Nanobody replacements against an Actinomycetes thioesterase family protein

The target is a thioesterase family protein from Actinomycetes, or possibly one domain of it: MGRWRLGLFTAEHHLAYYSELREGDSFSVHARVLDRSDKAVHMMTFLLDRERDRLSNTLEILLVHVDLEQRRATPLPRDIATALDGFLAMSAALGWDAPTCGAMRIRR

Its site combines strand residues H30, F46, L48, D53, R54 and L55 with nearby loop residues, including Y18, R50 and W96.

The binder starts as this nanobody: QVQLQESGGGLVQAGGSLRLSCAASGIIYNIDNAAWYRQTPGKQRERIAIIYFGGLPEYVDSVKGRFTISRDDAKNTMYLQMNSLIPEDTAVYYCNLLEYRRRDDERFWGRGTQVTVSS

In silico complex, binder last:
Amino acid sequence: MGRWRLGLFTAEHHLAYYSELREGDSFSVHARVLDRSDKAVHMMTFLLDRERDRLSNTLEILLVHVDLEQRRATPLPRDIATALDGFLAMSAALGWDAPTCGAMRIRR
Amino acid sequence: QVQLQESGGGLVQAGGSLRLSCAASGIIYNIDNAAWYRQTPGKQRERIAIIYFGGLPEYVDSVKGRFTISRDDAKNTMYLQMNSLIPEDTAVYYCNLLEYRRRDDERFWGRGTQVTVSS
Repeated sequence: MGRWRLGLFTAEHHLAYYSELREGDSFSVHARVLDRSDKAVHMMTFLLDRERDRLSNTLEILLVHVDLEQRRATPLPRDIATALDGFLAMSAALGWDAPTCGAMRIRR
Repeated sequence: QVQLQESGGGLVQAGGSLRLSCAASGIIYNIDNAAWYRQTPGKQRERIAIIYFGGLPEYVDSVKGRFTISRDDAKNTMYLQMNSLIPEDTAVYYCNLLEYRRRDDERFWGRGTQVTVSS
């Protein structure tokens, strides 16, 4: 009997490209947690081109926590859910709206 | 053609607040980032705040926690809320934006607005 595994599966994603990054360019990645449920996370990442001071892309993503053996969504571990709630609070305090596509949300 | 108009500068006592505005005309879909710079006589312009497309802001250490940059894309306007002002904040403040053009990105500058903080 193998041990059960848990995973985060991408349910949906929306990638928007605004400018090209080139080989060897400096970049940084920033992330916001937008929402979560018992089993899912909605977030956005921002890729910044540090050579040209511009946003290269955004990735809006829905992740679902999954029991890999049963192939079912399963509740997030408590420590992870607590950390996500912290990130949600940080995101809410930023005072600016993430540029979401408008078609992606956690189904409840 | 992008045109930038600053407003909201002036004289304020130390500890006070000002809100600077920068209205951009004719640009909606090509603006990558927008920023506030300041300059005192004899020194180079210093970028103090930038806001990227999507609303992500960054600040230099000397203004973190006191200044807040924001943008209102519906009004094509960028703001700088300046709180807890100190005499060292006295400068001409310039708004700036970067228009995205793959190879030939172009920066536009406002004419500047004076901020004077008296002790």

Numbering runs sequentially along each chain, and every replacement is in the binder. All structures and effects on binding are computed rather than measured, so they may be mistaken.

1. What does R to G at position 102 do, where this CDR3 arginine has no steady target contact? Computed binding is about level. Glycine makes no steady contact either, suggesting the side chain is dispensable. Binder Y52 gains a hydrogen bond to target D53, but the starting design remains the parent sequence, the best so far, from which each candidate is made.

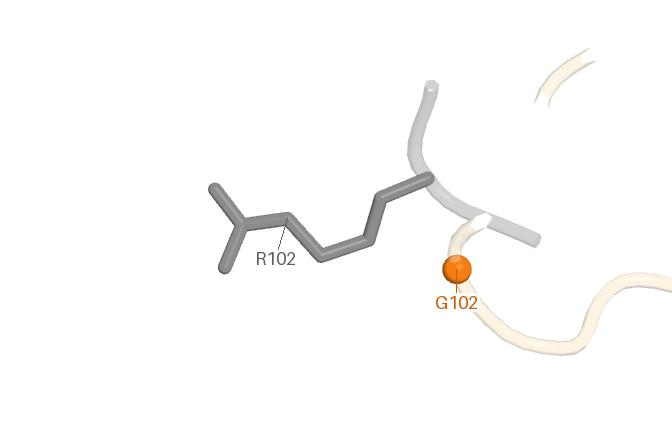
R to G at position 102, overlaid, with old side chains gray, new ones orange and target residues blue, though none is near enough to draw here. Throughout, dashed lines are the polar contacts of just the one model drawn; the text follows the consensus of the predictions, so the two can differ.

2. What if R to G at position 102 joins E to S at 58 and Y to F at 100? E58 forms a salt bridge with target R50, and Y100 rests against target R54. Predicted affinity is lower, with no reliable pose. Losing the bridging charge is a plausible cause.

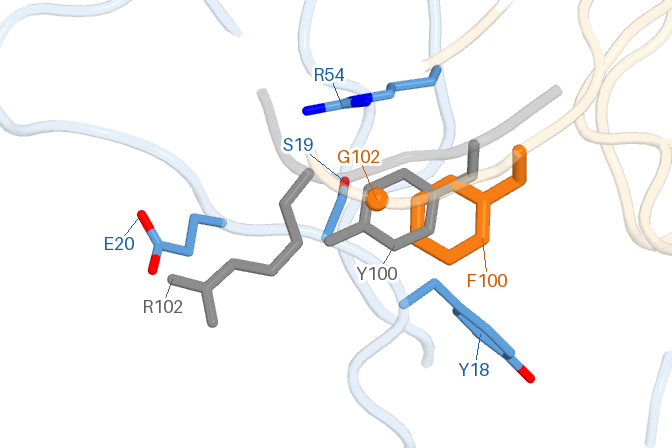
Y to F at 100 and R to G at 102, near target Y18 and R54.

3. How do N to D at position 33, E to L at 58 and D to E at 105 fare? N33 hydrogen-bonds to the backbone of target D53, while E58 and D105 pair with target R50 and R54, respectively. Computed binding goes down, and placement is uncertain. Leucine cannot form a salt bridge, and D33 may repel target D53.

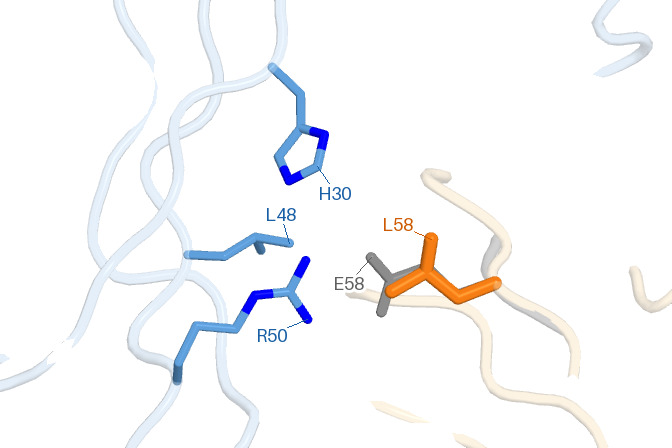
E to L at 58, overlaid near target H30, L48 and R50.

4. What about G to D at position 54 with L to E at 56, in CDR2? G54 grazes target F46 and the W96 to P99 stretch; L56 nestles against target H30, L48 and W96. The pair is expected to hurt. No clear pose emerges, perhaps because burying charge in this largely nonpolar patch is costly.

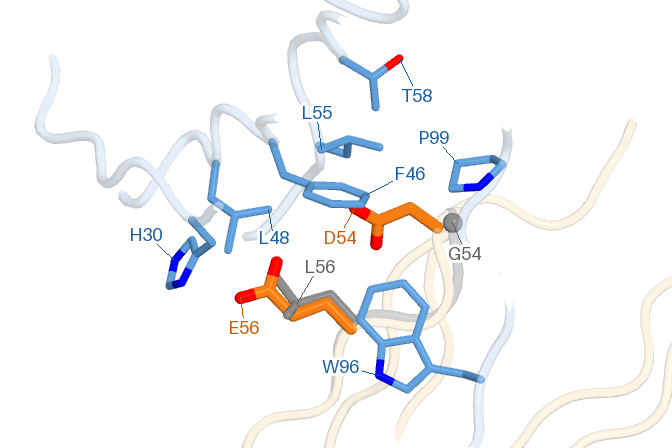
G to D at 54 and L to E at 56, overlaid near target F46, L48 and W96.

5. What follows L to M at position 56, where leucine meets target H30, L48 and W96? Predicted affinity is much higher, and this becomes the parent sequence. Methionine keeps those partners and also reaches target F46. Its flexible, unbranched chain probably fits the patch more closely.

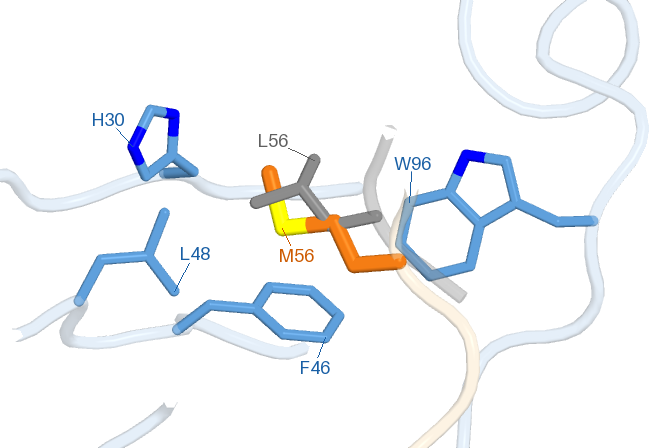
L to M at 56, among target H30, F46, L48 and W96.

6. How do G to S at position 54 and E to I at 58 compare? G54 brushes target D97 and P99, and E58 pairs with target R50. This candidate is far less likely to bind, by the model, and lacks a dependable pose. Removing the acid opposite that arginine may again be responsible.

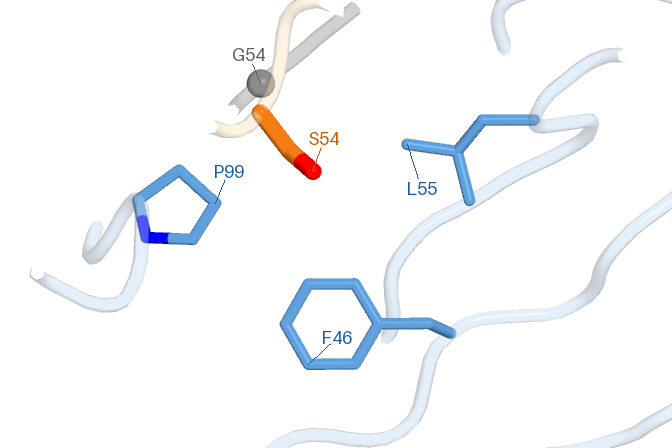
G to S at 54, near target F46, L55 and P99.

7. What happens with Y to F at position 52, whose tyrosine lies against target L48, D53 and R54 and hydrogen-bonds to target R50? The modelled interface deteriorates. Phenylalanine preserves the packing but loses the hydrogen bond, which points to a useful role for the hydroxyl.

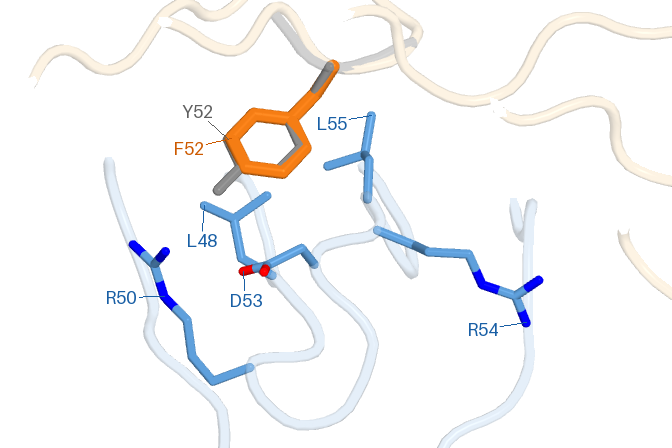
Y to F at 52, beside target L48, R50, D53 and R54.

8. What comes of P to K at position 57 with E to S at 58? Proline leans on target W96, and glutamate pairs with target R50. Computed binding goes down sharply, leaving the pose unresolved. Removing an acid and adding a base probably suits the arginine's neighborhood poorly.

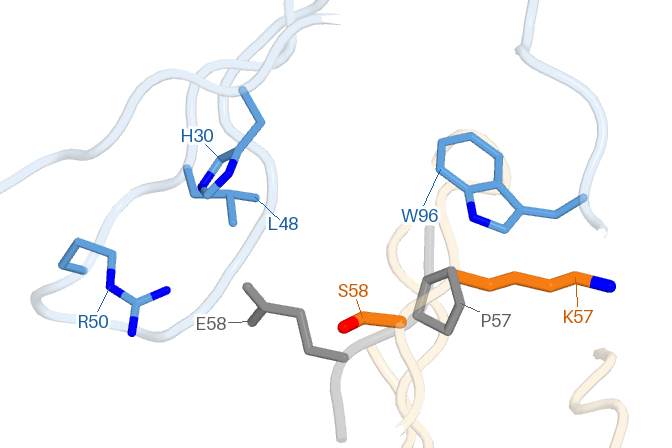
P to K at 57 and E to S at 58, near target R50 and W96.

9. And G to M at position 55 with P to V at 57, where glycine skims target W96 and proline sits against it? Predicted affinity is much lower, with no trustworthy pose. Both original residues have unusual backbone preferences, so replacing them may reshape CDR2.

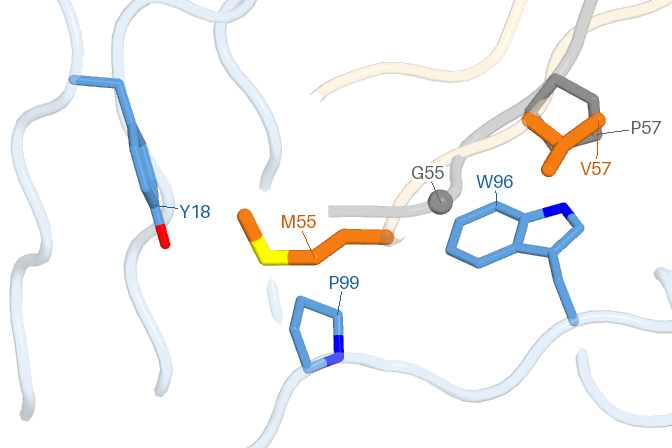
G to M at 55 and P to V at 57, near target Y18, W96 and P99.

10. What is the effect of G to R at position 55 and R to K at 102, whose original residues lightly touch target W96 and R54, respectively? Together they are expected to hurt greatly, and the binder cannot be placed reliably. Position 102 tolerates glycine in the starting design, so bulk or charge at 55 is the likelier cause.

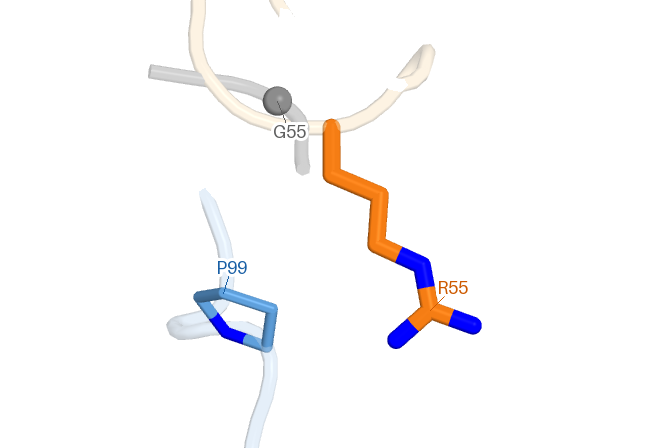
G to R at 55, near target P99.

11. What if M to L at position 56 accompanies L to R at 98? M56 contacts target H30, F46, L48 and W96; L98 meets target R54. Computed binding goes down. Yet L56 retains those partners, R98 hydrogen-bonds to the backbone of target R52 and D53, and binder Y100 gains packing against target Y18. The contacts do not explain the decline, and reaching target F46 is not unique to methionine.

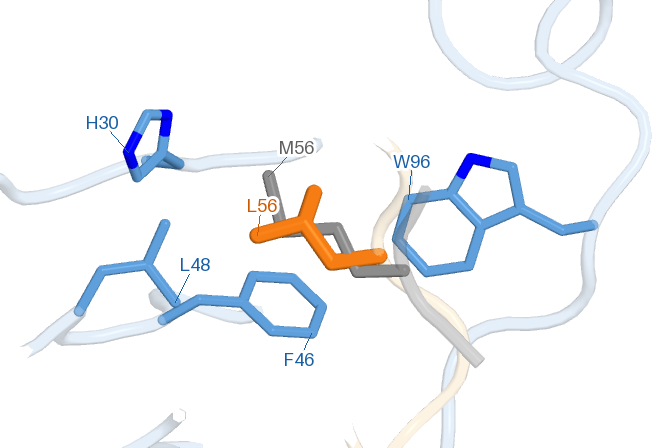
M to L at 56, among target H30, F46, L48 and W96.

12. How does Y to H at position 52 combine with M to I at 56? Both original residues contact target L48, with Y52 also bonding to target R50 and M56 meeting target W96. The modelled interface deteriorates severely, with no settled pose. Histidine may lack tyrosine's reach, and branched isoleucine may fit awkwardly.

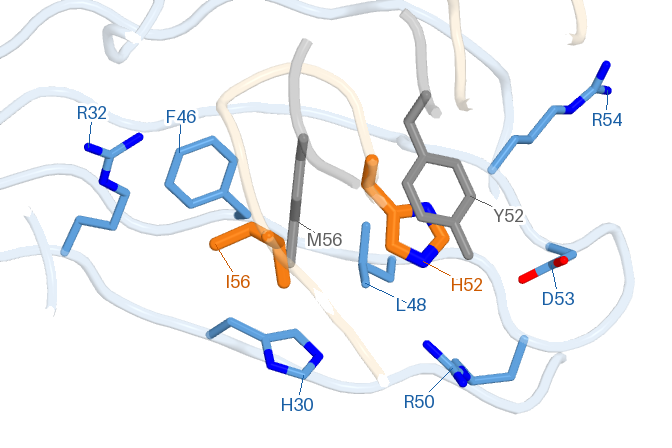
Y to H at 52 and M to I at 56, near target F46, L48 and R50.

13. What does G to Q at position 54 bring, where glycine only grazes target D97 and P99? Predicted affinity is essentially unchanged, so the parent sequence stays. Glutamine lies against target Y18, L55 and P99, but the cost of ordering a flexible side chain may offset that packing.

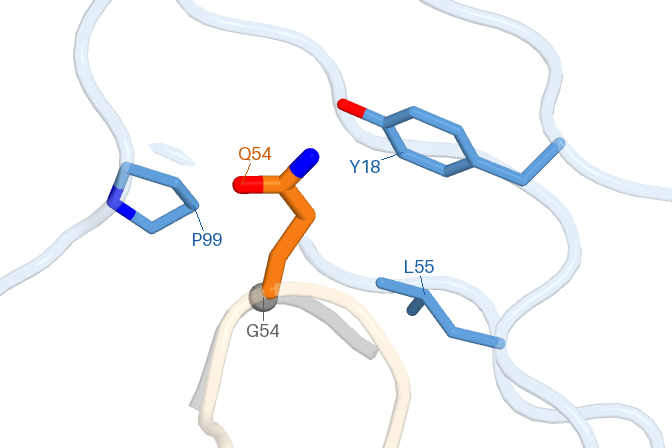
G to Q at 54, beside target Y18, L55 and P99.

14. What about Y to D at position 52, M to I at 56 and E to D at 58? Y52 and E58 engage target R50, while M56 occupies the patch around target F46. The model finds this candidate far less likely to bind and gives no firm pose. Plausibly, the aromatic packing is missed and the shorter acid at 58 reaches poorly.

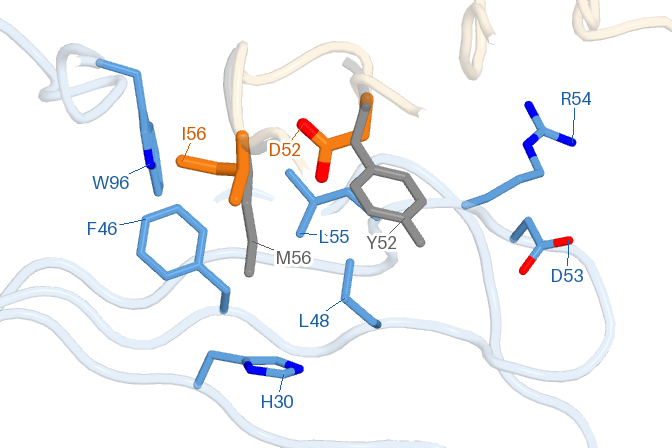
Y to D at 52 and M to I at 56, overlaid near target F46, L48 and D53.

15. Where do G to L at position 55, P to A at 57 and Y to V at 100 lead? G55 skims target W96, P57 rests on it, and Y100 brushes target Y18 and R54. Computed binding goes down steeply, and the pose is uncertain. A distorted CDR2 is one possible explanation.

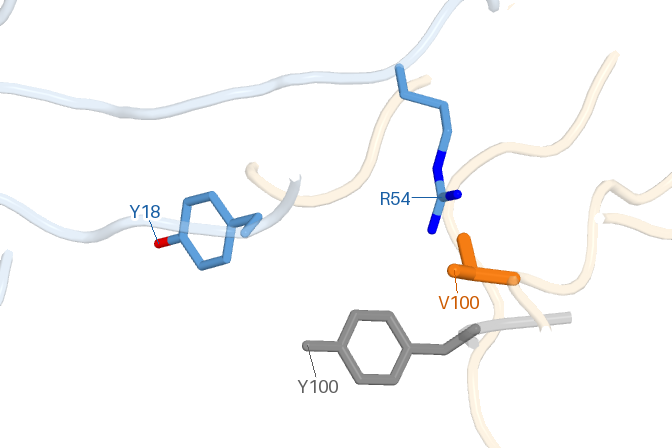
Y to V at 100, overlaid near target Y18 and R54.

16. What if F to K at position 53 joins G to Q at 54? F53 lies against target Y18, and G54 grazes target D97 and P99. The modelled interface improves, and both replacements enter the parent sequence. K53 still meets target Y18, and Q54 contacts target Y18, L55 and P99, although binder D32 loses a salt bridge to target R54. Since Q54 alone changes little, lysine or the combination probably matters; lysine can pack with its hydrocarbon stem while its charge stays in water.

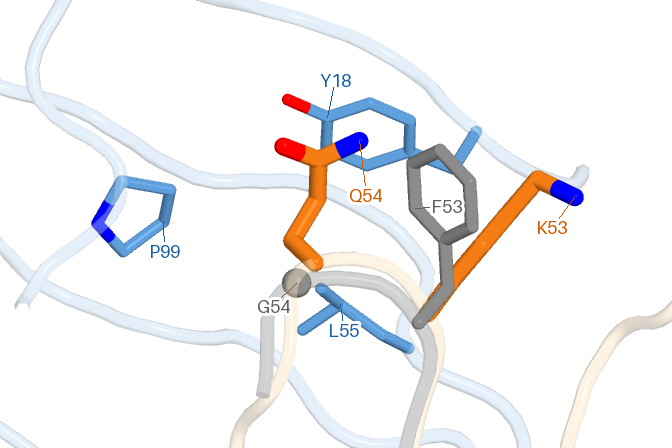
F to K at 53 and G to Q at 54, beside target Y18, L55 and P99.

17. How do N to G at position 30, L to A at 98 and R to D at 103 fare? Of the original residues, only L98 has a steady partner, target R54. Computed binding goes up, giving a new parent sequence. G30 has no steady contact, A98 just brushes target R54, and D103 makes a backbone hydrogen bond to target R22. Target R54 trades its salt bridge from binder D105 to D32, while binder I50 and K53 gain packing against target D53 and L55, respectively. The smaller alanine may let the arginine resettle, but no replacement can be credited alone.

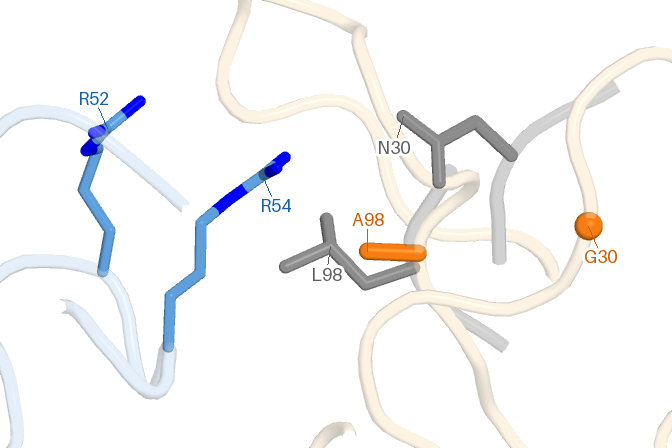
L to A at 98 and N to G at 30, with target R52 and R54.

18. What results from N to W at position 33, G to Y at 55 and E to W at 58? The originals respectively bond to target D53's backbone, skim target W96 and pair with target R50. Predicted affinity is far lower, without a credible pose. The large rings probably crowd the interface while removing polar partners.

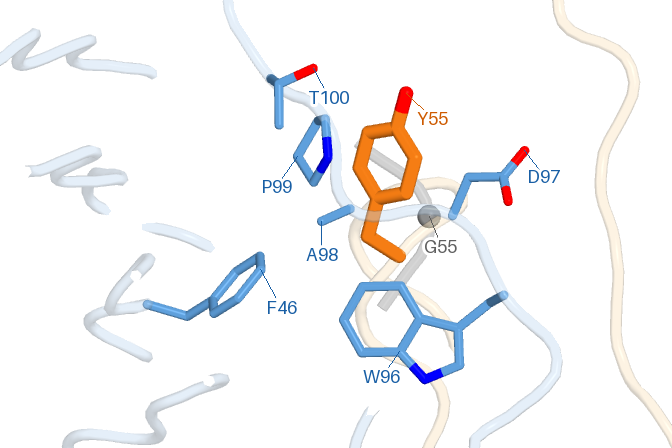
G to Y at 55, overlaid near target F46, W96 and P99.

19. What does P to D at position 57 do, where proline rests on target W96? It is expected to hurt badly. Aspartate scarcely touches that tryptophan, and binder K53 loses its packing against target L55, though binder D105 gains contact with target R52. Proline's nonpolar ring likely both covers the tryptophan and steadies the loop.

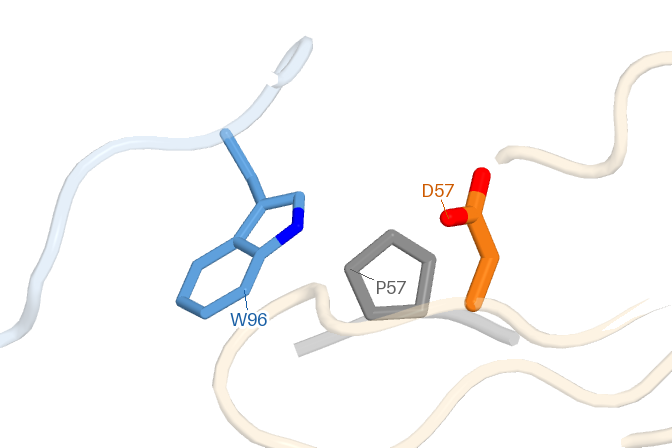
P to D at 57, beside target W96.

Candidate 17 is the best overall, with a confidently modelled interface and much higher predicted affinity than the start. It carries the new residues G30, K53, Q54, M56, A98 and D103: QVQLQESGGGLVQAGGSLRLSCAASGIIYGIDNAAWYRQTPGKQRERIAIIYKQGMPEYVDSVKGRFTISRDDAKNTMYLQMNSLIPEDTAVYYCNLAEYRRDDDERFWGRGTQVTVSS

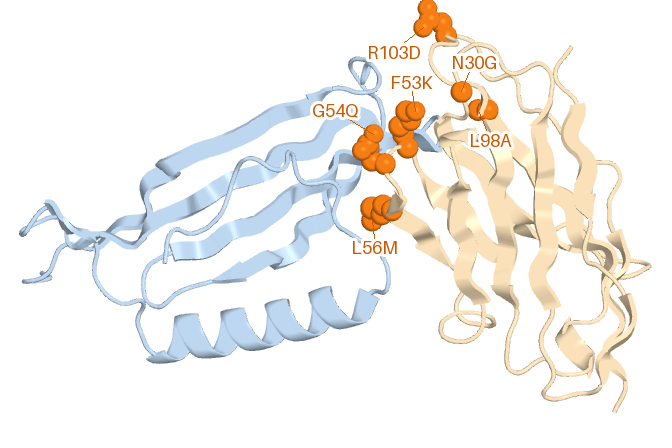
The final complex, with the target pale blue, the binder pale orange and side chains that differ from the start as orange spheres.

What does this target want from a binder? The predictions favor an interface carried by CDR2. They prefer flexible, nonpolar methionine at 56 against target H30, F46, L48 and W96, proline at 57 against target W96, and tyrosine at 52 with its hydroxyl directed at target R50. Glutamate at 58, which pairs with that arginine, and glycine at 55 also appear worth keeping, though neither is replaced alone.

Around this core, the predictions favor long polar side chains, binder K53 with Q54, against target Y18 and L55. Binder N33 and framework R47 supply polar partners for target D53, binder D32 balances target R54, and binder D103 adds a backbone hydrogen bond to target R22. The predictions argue against placing acids on the nonpolar patch around target W96, adding bulk at binder position 55, and depriving target R50 of its partners.